# A minibinder for the molybdopterin synthase catalytic subunit

The target is the molybdopterin synthase catalytic subunit from Dimargaris.

Target sequence: MTLSPLPPQSRNDVLLTADTLDFARVINQTRDPAAGAVGSFLGTTRDVFNGQPVEKLEYEAYVPMATKQLHAIIAEARQQWPLHHVSIAHRLGDCPVGEISVVIAVSSAHRQAALHAVEFLIQRLKETVPIWKKEVLGNGTGAWKENLEALAHRHHTPSSC

Starting binder: MRLVFYIEDEGDIPGVLRKLIEPLEEVVEFLKDGEEVELIFKFKNKKGNEKEWHLLPLSKEEIKDYIKFLEELLKRREEEEKKKKQ

Backbone model:
Amino acid sequence: MTLSPLPPQSRNDVLLTADTLDFARVINQTRDPAAGAVGSFLGTTRDVFNGQPVEKLEYEAYVPMATKQLHAIIAEARQQWPLHHVSIAHRLGDCPVGEISVVIAVSSAHRQAALHAVEFLIQRLKETVPIWKKEVLGNGTGAWKENLEALAHRHHTPSSC
Amino acid sequence: MRLVFYIEDEGDIPGVLRKLIEPLEEVVEFLKDGEEVELIFKFKNKKGNEKEWHLLPLSKEEIKDYIKFLEELLKRREEEEKKKKQ
Repeated sequence: MTLSPLPPQSRNDVLLTADTLDFARVINQTRDPAAGAVGSFLGTTRDVFNGQPVEKLEYEAYVPMATKQLHAIIAEARQQWPLHHVSIAHRLGDCPVGEISVVIAVSSAHRQAALHAVEFLIQRLKETVPIWKKEVLGNGTGAWKENLEALAHRHHTPSSC
Repeated sequence: MRLVFYIEDEGDIPGVLRKLIEPLEEVVEFLKDGEEVELIFKFKNKKGNEKEWHLLPLSKEEIKDYIKFLEELLKRREEEEKKKKQ
């Protein structure tokens, strides 16, 4: 068994906020002298959904429960890769077109663990974290549409249950 | 203790919210003080796509608080739909 150096004080940071996300802060707070890589993901609001113009997304969550679930998926990631710091921020309330709805940042000794963990975390977040999404359409008619966050086929394997 | 509930998502958010609230209220009725339960909600839409929310162990009081949140969300959604259809 060959081990990469583990960080002496790993941190998990989780933030659910109605404020505009400070993605630079979320990413930078994962930096550590022992970490040679930071991987990140930014989710943004697109200007179209299923061929219809989107004005904004609105996000709602019961913060205590969503926070617990975000920590749980971070723990899942740490079981798979040796990570230094993990930071996840998700916006609540209005998220206009082009603005950032979610930031995930992971630091590790080497890039492979960081990038794999980031991809795992965004997939698990979308599949398991109870954040409600409403799409507000702005196609000149004022039409509004709401969805539960889109259900996606997923690679998680429940056979371990 | 772990409980799994299957929720059909017919594209109607108020409908989905009511389908979540009902089983949560049932869990509150039978859960003893001091007990916790893991709740898994498996959603399936009309296209057959699936999503799963795996809630960490929750106490009776935490579930009651979540129901309150869901009920307030449902009220807002119902009011918005009534105004749009008129």

All structures and effects on binding described here are computed, and none is measured.

## The binder's core and third strand

The first mutant, V16Y/F43K, is predicted to impair binding severely relative to the starting design, our initial baseline. Neither Val16 in the binder's first helix nor Phe43 in its second strand steadily touches the target, and the mutant cannot be placed reliably. A bulky ring and a charge at these hydrophobic positions may disturb the binder's own fold.

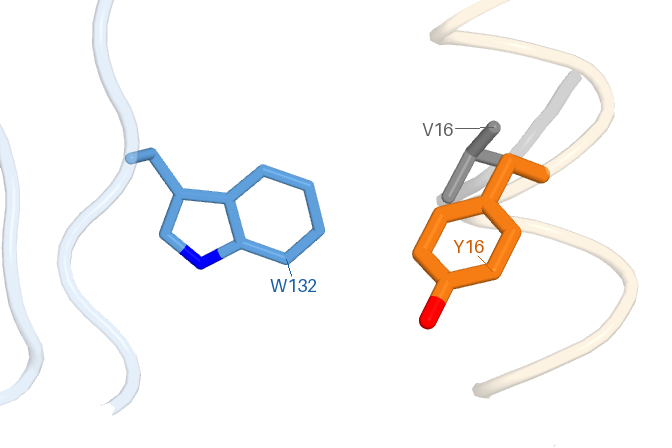
V16Y near the target's Trp132, with the mutant laid onto the earlier pose; in close-ups the old side chain is gray, the new one orange and target residues blue. These views use one predicted model apiece and draw its polar contacts as dashes; the text counts only contacts that most of the models share.

W53I/E80N is expected to be a weaker binder. In the baseline, Trp53 on the third strand lies against the target's Thr128, Pro130 and Trp132, while Glu80 on the second helix forms a salt bridge with the target's Lys134. The swaps remove both a broad ring and a charge, and with the new pose uncertain, either could be responsible.

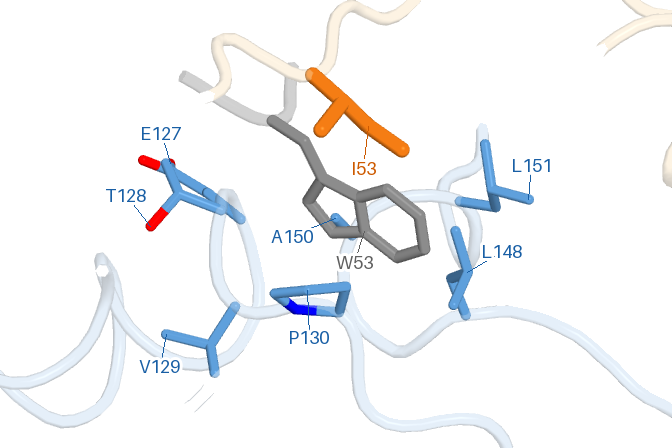
W53I beside the target's Glu127 to Pro130, Leu148, Ala150 and Leu151.

With G11K/W53M there is also a predicted loss, and again no dependable pose. The binder's Gly11 is a loop residue without steady target contact. Methionine may cover the Trp53 site less well than an indole, though replacing glycine could also strain the loop.

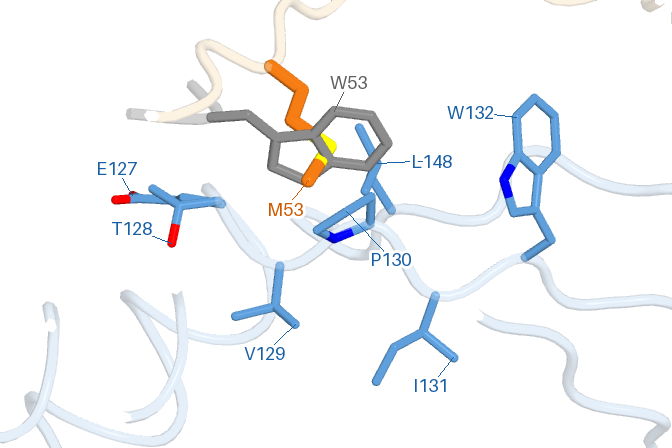
W53M with the target's Glu127 to Trp132 and Leu148.

## Around the target's Pro130 and Trp144

L55F/R77Q leaves predicted binding about the same. On the third strand, Phe55 meets the target's Met65 and Pro130 just as leucine does. On the second helix, glutamine removes Arg77's positive charge from near the target's Lys134 and hydrogen-bonds to its Trp144, without net benefit.

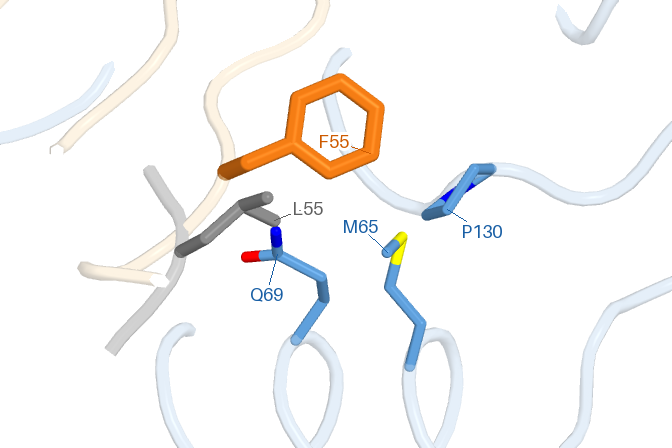
L55F with the target's Met65, Gln69 and Pro130.

Predicted binding also holds steady with F43L/R77Y. The binder's Leu43 grazes the target's Glu146 and Tyr77 rests against the target's Trp144, while binder Leu70 loses touch with target Trp132. That leucine is tolerated at 43 fits a preference for hydrophobic residues there.

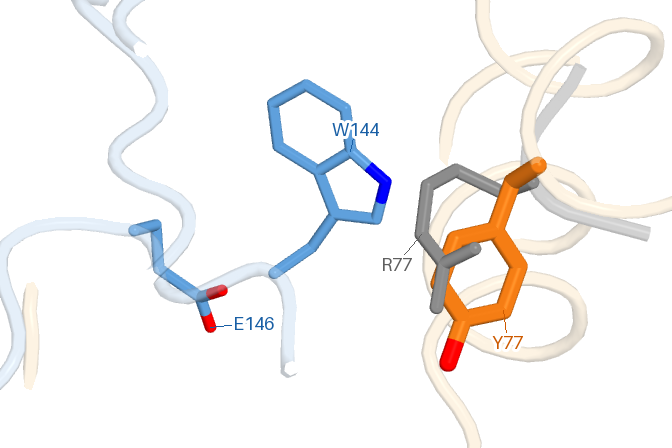
R77Y beside the target's Trp144 and Glu146.

For W53Q/H54F/F69W, no real change in binding is predicted. The pose shifts, and Gln53 trades the indole's contacts with the target's Pro130 and Trp132 for a hydrogen bond to the backbone of its Val129. Phe54 keeps histidine's backbone hydrogen bond to target Gln69. On the second helix, Trp69 covers the target's Glu60, Ala61 and Tyr62 but misses Trp132, which Phe69 reaches. Gains and losses may be cancelling.

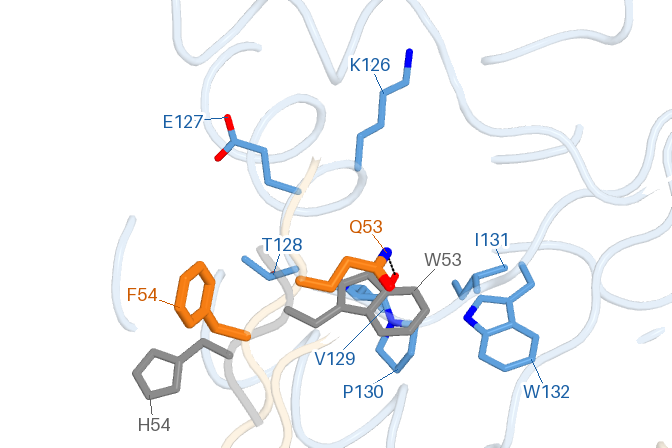
W53Q and H54F with the target's Lys126 to Trp132.

## The strand's edge and the target's Tyr62 loop

E52D/P57D is expected to bind much like the baseline. Position 52 only skims the target's Glu127 with either acid. Replacing Pro57 frees a backbone NH, and Asp57 makes a backbone hydrogen bond to the target's Lys68, but the bond from binder His54 to target Gln69 disappears, perhaps offsetting it.

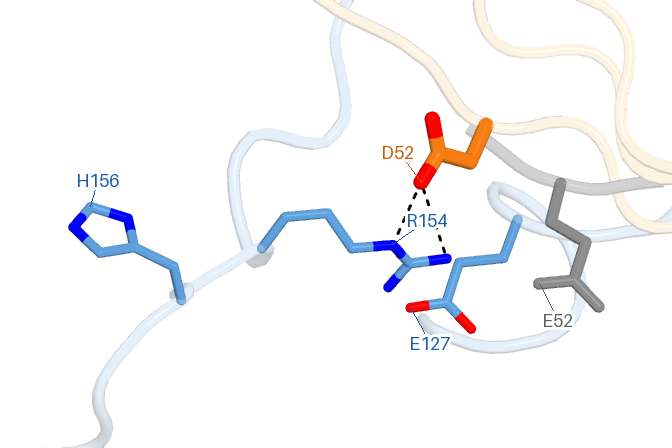
E52D near the target's Glu127, Arg154 and His156.

L20M/F69Y is likewise predicted to be neutral. Met20 in the first helix preserves leucine's contact with the target's Trp132. Tyr69 gains a hydrogen bond to the target's Glu60, but both it and binder Leu70 lose Trp132, so polar contact seems to be traded for hydrophobic contact.

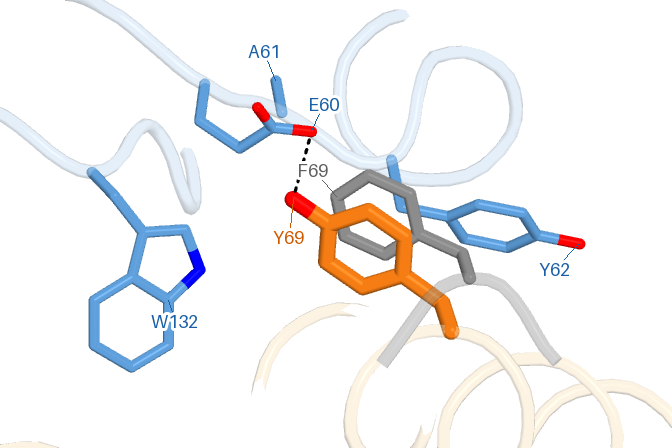
F69Y among the target's Glu60, Ala61, Tyr62 and Trp132.

H54F/D65G/E81Q is predicted to improve binding and becomes the baseline. Phe54 gives up the backbone hydrogen bond to the target's Gln69 and only brushes that residue and Thr128. On the second helix, Gly65 retains little of aspartate's contact with the target's Tyr62, and position 81 has no steady partner before or after. These contacts do not explain the gain. Shedding acidic charge may help, but no swap is isolated.

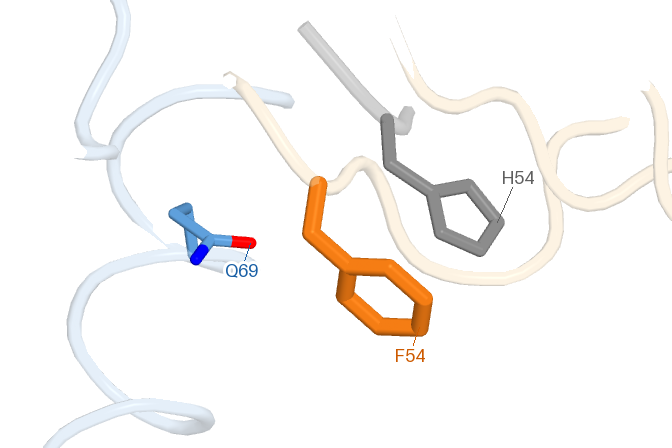
H54F next to the target's Gln69.

## The second helix and its neighbours

L55T/F69L is predicted to diminish binding sharply, and it yields no trustworthy pose. It shrinks both Leu55, which contacts the target's Met65 and Pro130, and Phe69, which spans the target's Glu60 to Tyr62 and Trp132. Since tyrosine and tryptophan are tolerated at 69, losing the ring is a plausible cause, though Thr55 may contribute.

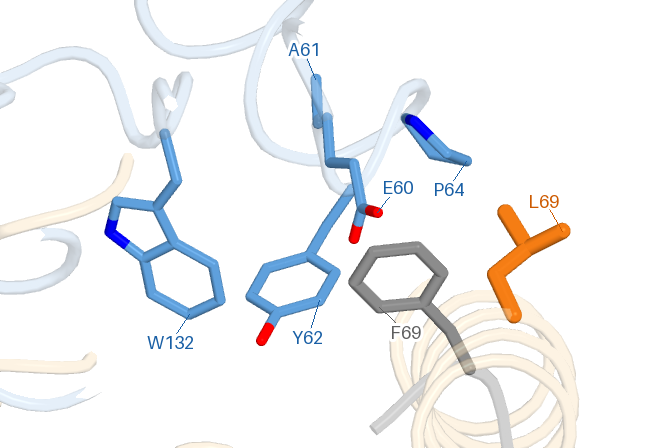
F69L with the target's Glu60, Ala61, Tyr62, Pro64 and Trp132.

A predicted loss follows from E8D/Y66F/R77E. Position 8 stays clear of the target, and Phe66 keeps tyrosine's contacts with the target's Tyr62 and Met65. In this baseline, Arg77 forms salt bridges with the target's Glu60 and Glu146; Glu77 pairs with Lys134 instead. The pose shifts and binder Trp53 leaves target Thr128. Charge reversal near those acids may be the cost.

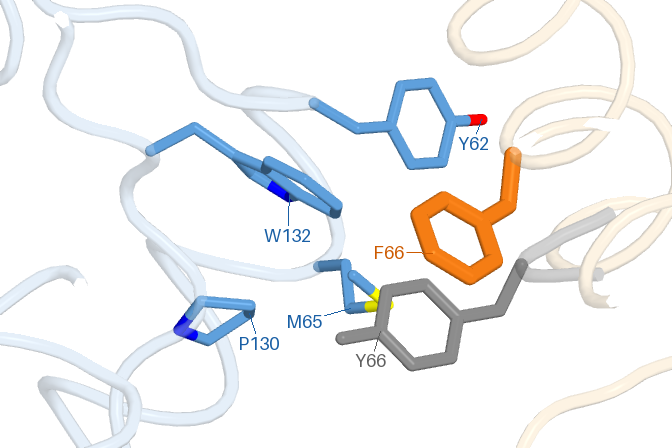
Y66F with the target's Tyr62, Met65, Pro130 and Trp132.

I7F/D9Y is expected to be a weaker binder too. Neither position, in the first strand and following loop, makes steady target contact before or after. The effect looks indirect, as binder Arg77 loses its salt bridge to the target's Glu146 and meets Trp144 instead.

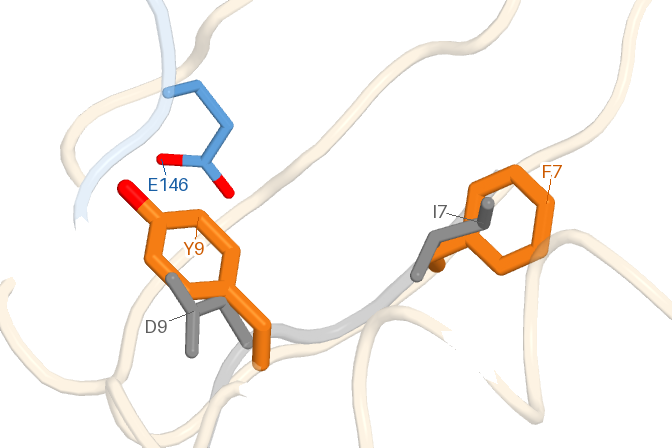
D9Y and I7F with the target's Glu146, the old binder laid onto the new pose.

L55Q/F69W is predicted to boost binding greatly and is carried forward as the baseline. Trp69 keeps all of phenylalanine's partners, including the target's Trp132, and adds a hydrogen bond to the backbone of target Ala61, as an indole can and a phenyl cannot. Gln55 abandons the target's Met65 and Pro130 and only grazes its Gln69.

The binder settles differently: its Phe41 reaches target Met65, Asp9 meets target Arg154, and Trp53 hydrogen-bonds to the target's Glu127 backbone, while its Leu20 loses Trp132. F69W also appears in an earlier neutral mutant, so the gain may depend on this combination.

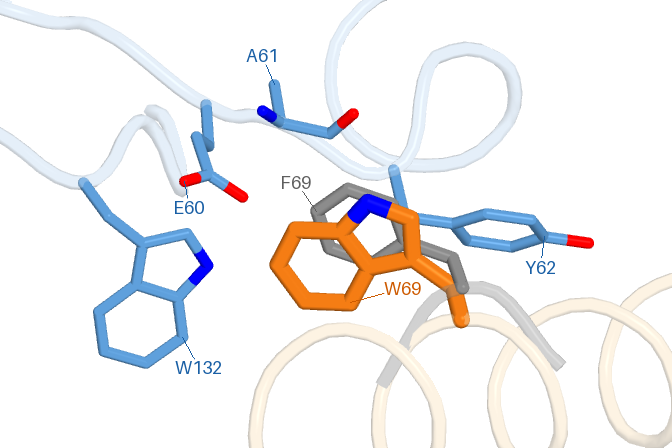
F69W with the target's Glu60, Ala61, Tyr62 and Trp132, the old binder laid onto the new pose.

## The target's Met65 and Glu127 regions

F41M/E62Q brings a large predicted loss. On the second strand, Met41 fails to keep phenylalanine's contact with the target's Met65. On the second helix, Gln62 loses glutamate's salt bridge to the target's Lys68 and its backbone hydrogen bond to Tyr62. The pose shifts, taking binder Asp9 off target Arg154, so either or both residues may hold the baseline's orientation.

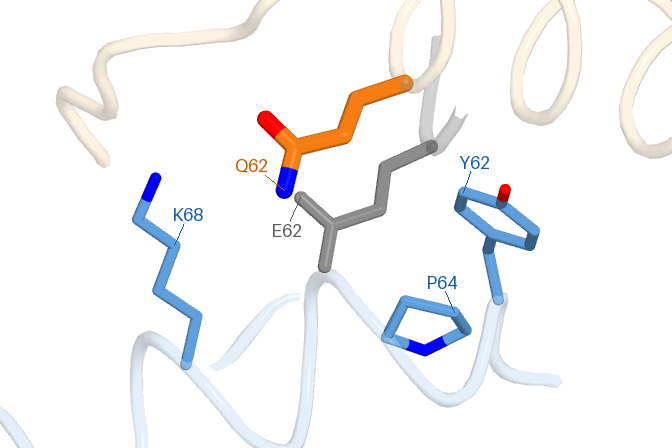
E62Q near the target's Tyr62, Pro64 and Lys68.

I13M/K51Q is expected to be a far weaker binder. In the first helix, Ile13 contacts the target's Trp132 and Glu146, whereas Met13 meets Trp132 and Trp144. Lys51 has no steady partner in this baseline, and Gln51 hydrogen-bonds to the target's Glu127 backbone. The pose moves, however, and binder Trp53 loses its own bond there, while Asp9 and Phe41 disengage. The new contacts apparently fail to compensate.

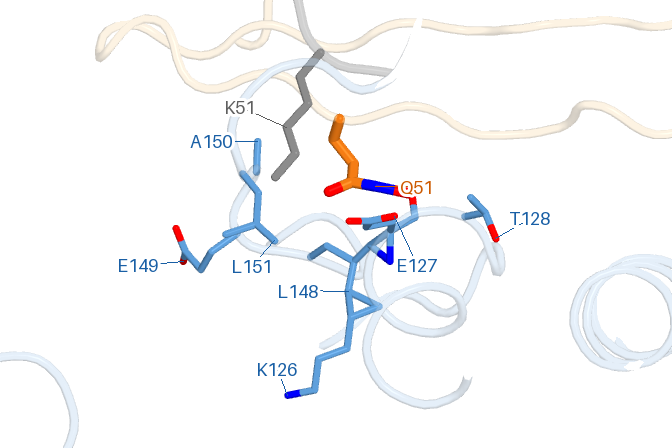
K51Q with the target's Lys126 to Thr128 and Leu148 to Leu151, the old binder laid onto the new pose.

W53Q/K64L/R77K is predicted to impair binding heavily. Trp53 here hydrogen-bonds to the backbones of the target's Glu127 and Thr128 and contacts Thr128, Pro130, Leu148 and Ala150. Gln53 keeps only the Thr128 contact and bonds to the Val129 backbone. Position 64 stays off the target, while Lys77 retains arginine's bridge to target Glu60 and adds Glu58, but loses Trp144 and lies near Lys134. In the shifted pose, binder Phe41 and Phe54 leave target Met65. W53Q is tolerated in an earlier mutant, so the indole may matter more in this arrangement, or the other swaps may share the cost.

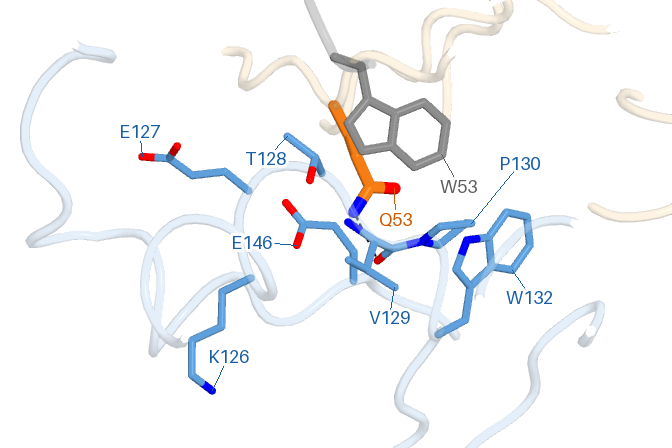
W53Q with the target's Lys126 to Pro130, Trp132 and Glu146.

## The complex as a whole

The best design carries H54F/L55Q/D65G/F69W/E81Q. It is expected to be a much stronger binder than the start, and its interface is modelled with confidence.

Final sequence: MRLVFYIEDEGDIPGVLRKLIEPLEEVVEFLKDGEEVELIFKFKNKKGNEKEWFQLPLSKEEIKGYIKWLEELLKRREEEQKKKKQ

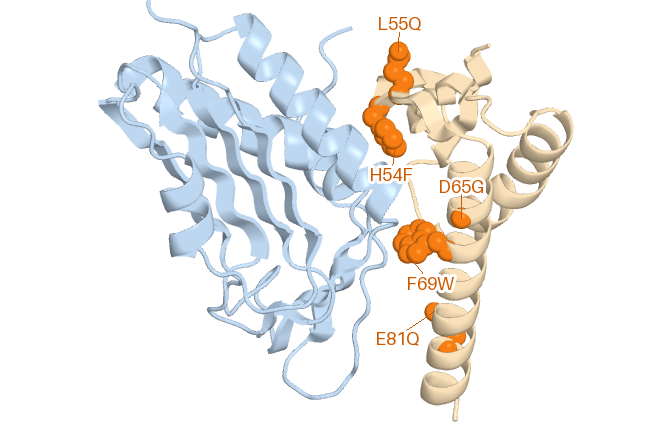
The final complex, with the target pale blue, the binder pale orange and side chains that differ from the start as orange spheres.

## What this target wants

The predictions favor an aromatic-rich interface. Binder position 69 suits a large ring over the target's Glu60 to Tyr62 and Trp132, best as tryptophan alongside Gln55. Trp53 covers the target's Thr128, Pro130, Leu148 and Ala150 and bonds to the nearby backbone. The binder's Phe41, Phe54, Leu56 and Tyr66 surround target Met65, its Ile13 and Leu17 meet Trp132, and its Phe43 meets Ala150, Leu151 and Arg154.

Around these, the models favor complementary charges: binder acids at 9, 62 and 80 facing the target's Arg154, Lys68 and Lys134, and arginines at 76 and 77 facing its Glu60.

With the caveat that the swaps come in groups, the predictions argue against losing the rings at 41, 53 or 69, neutralizing Glu62, making 77 acidic, or putting bulk at 16 and charge at 43. An added hydrogen bond offers little predicted benefit when it displaces existing contacts.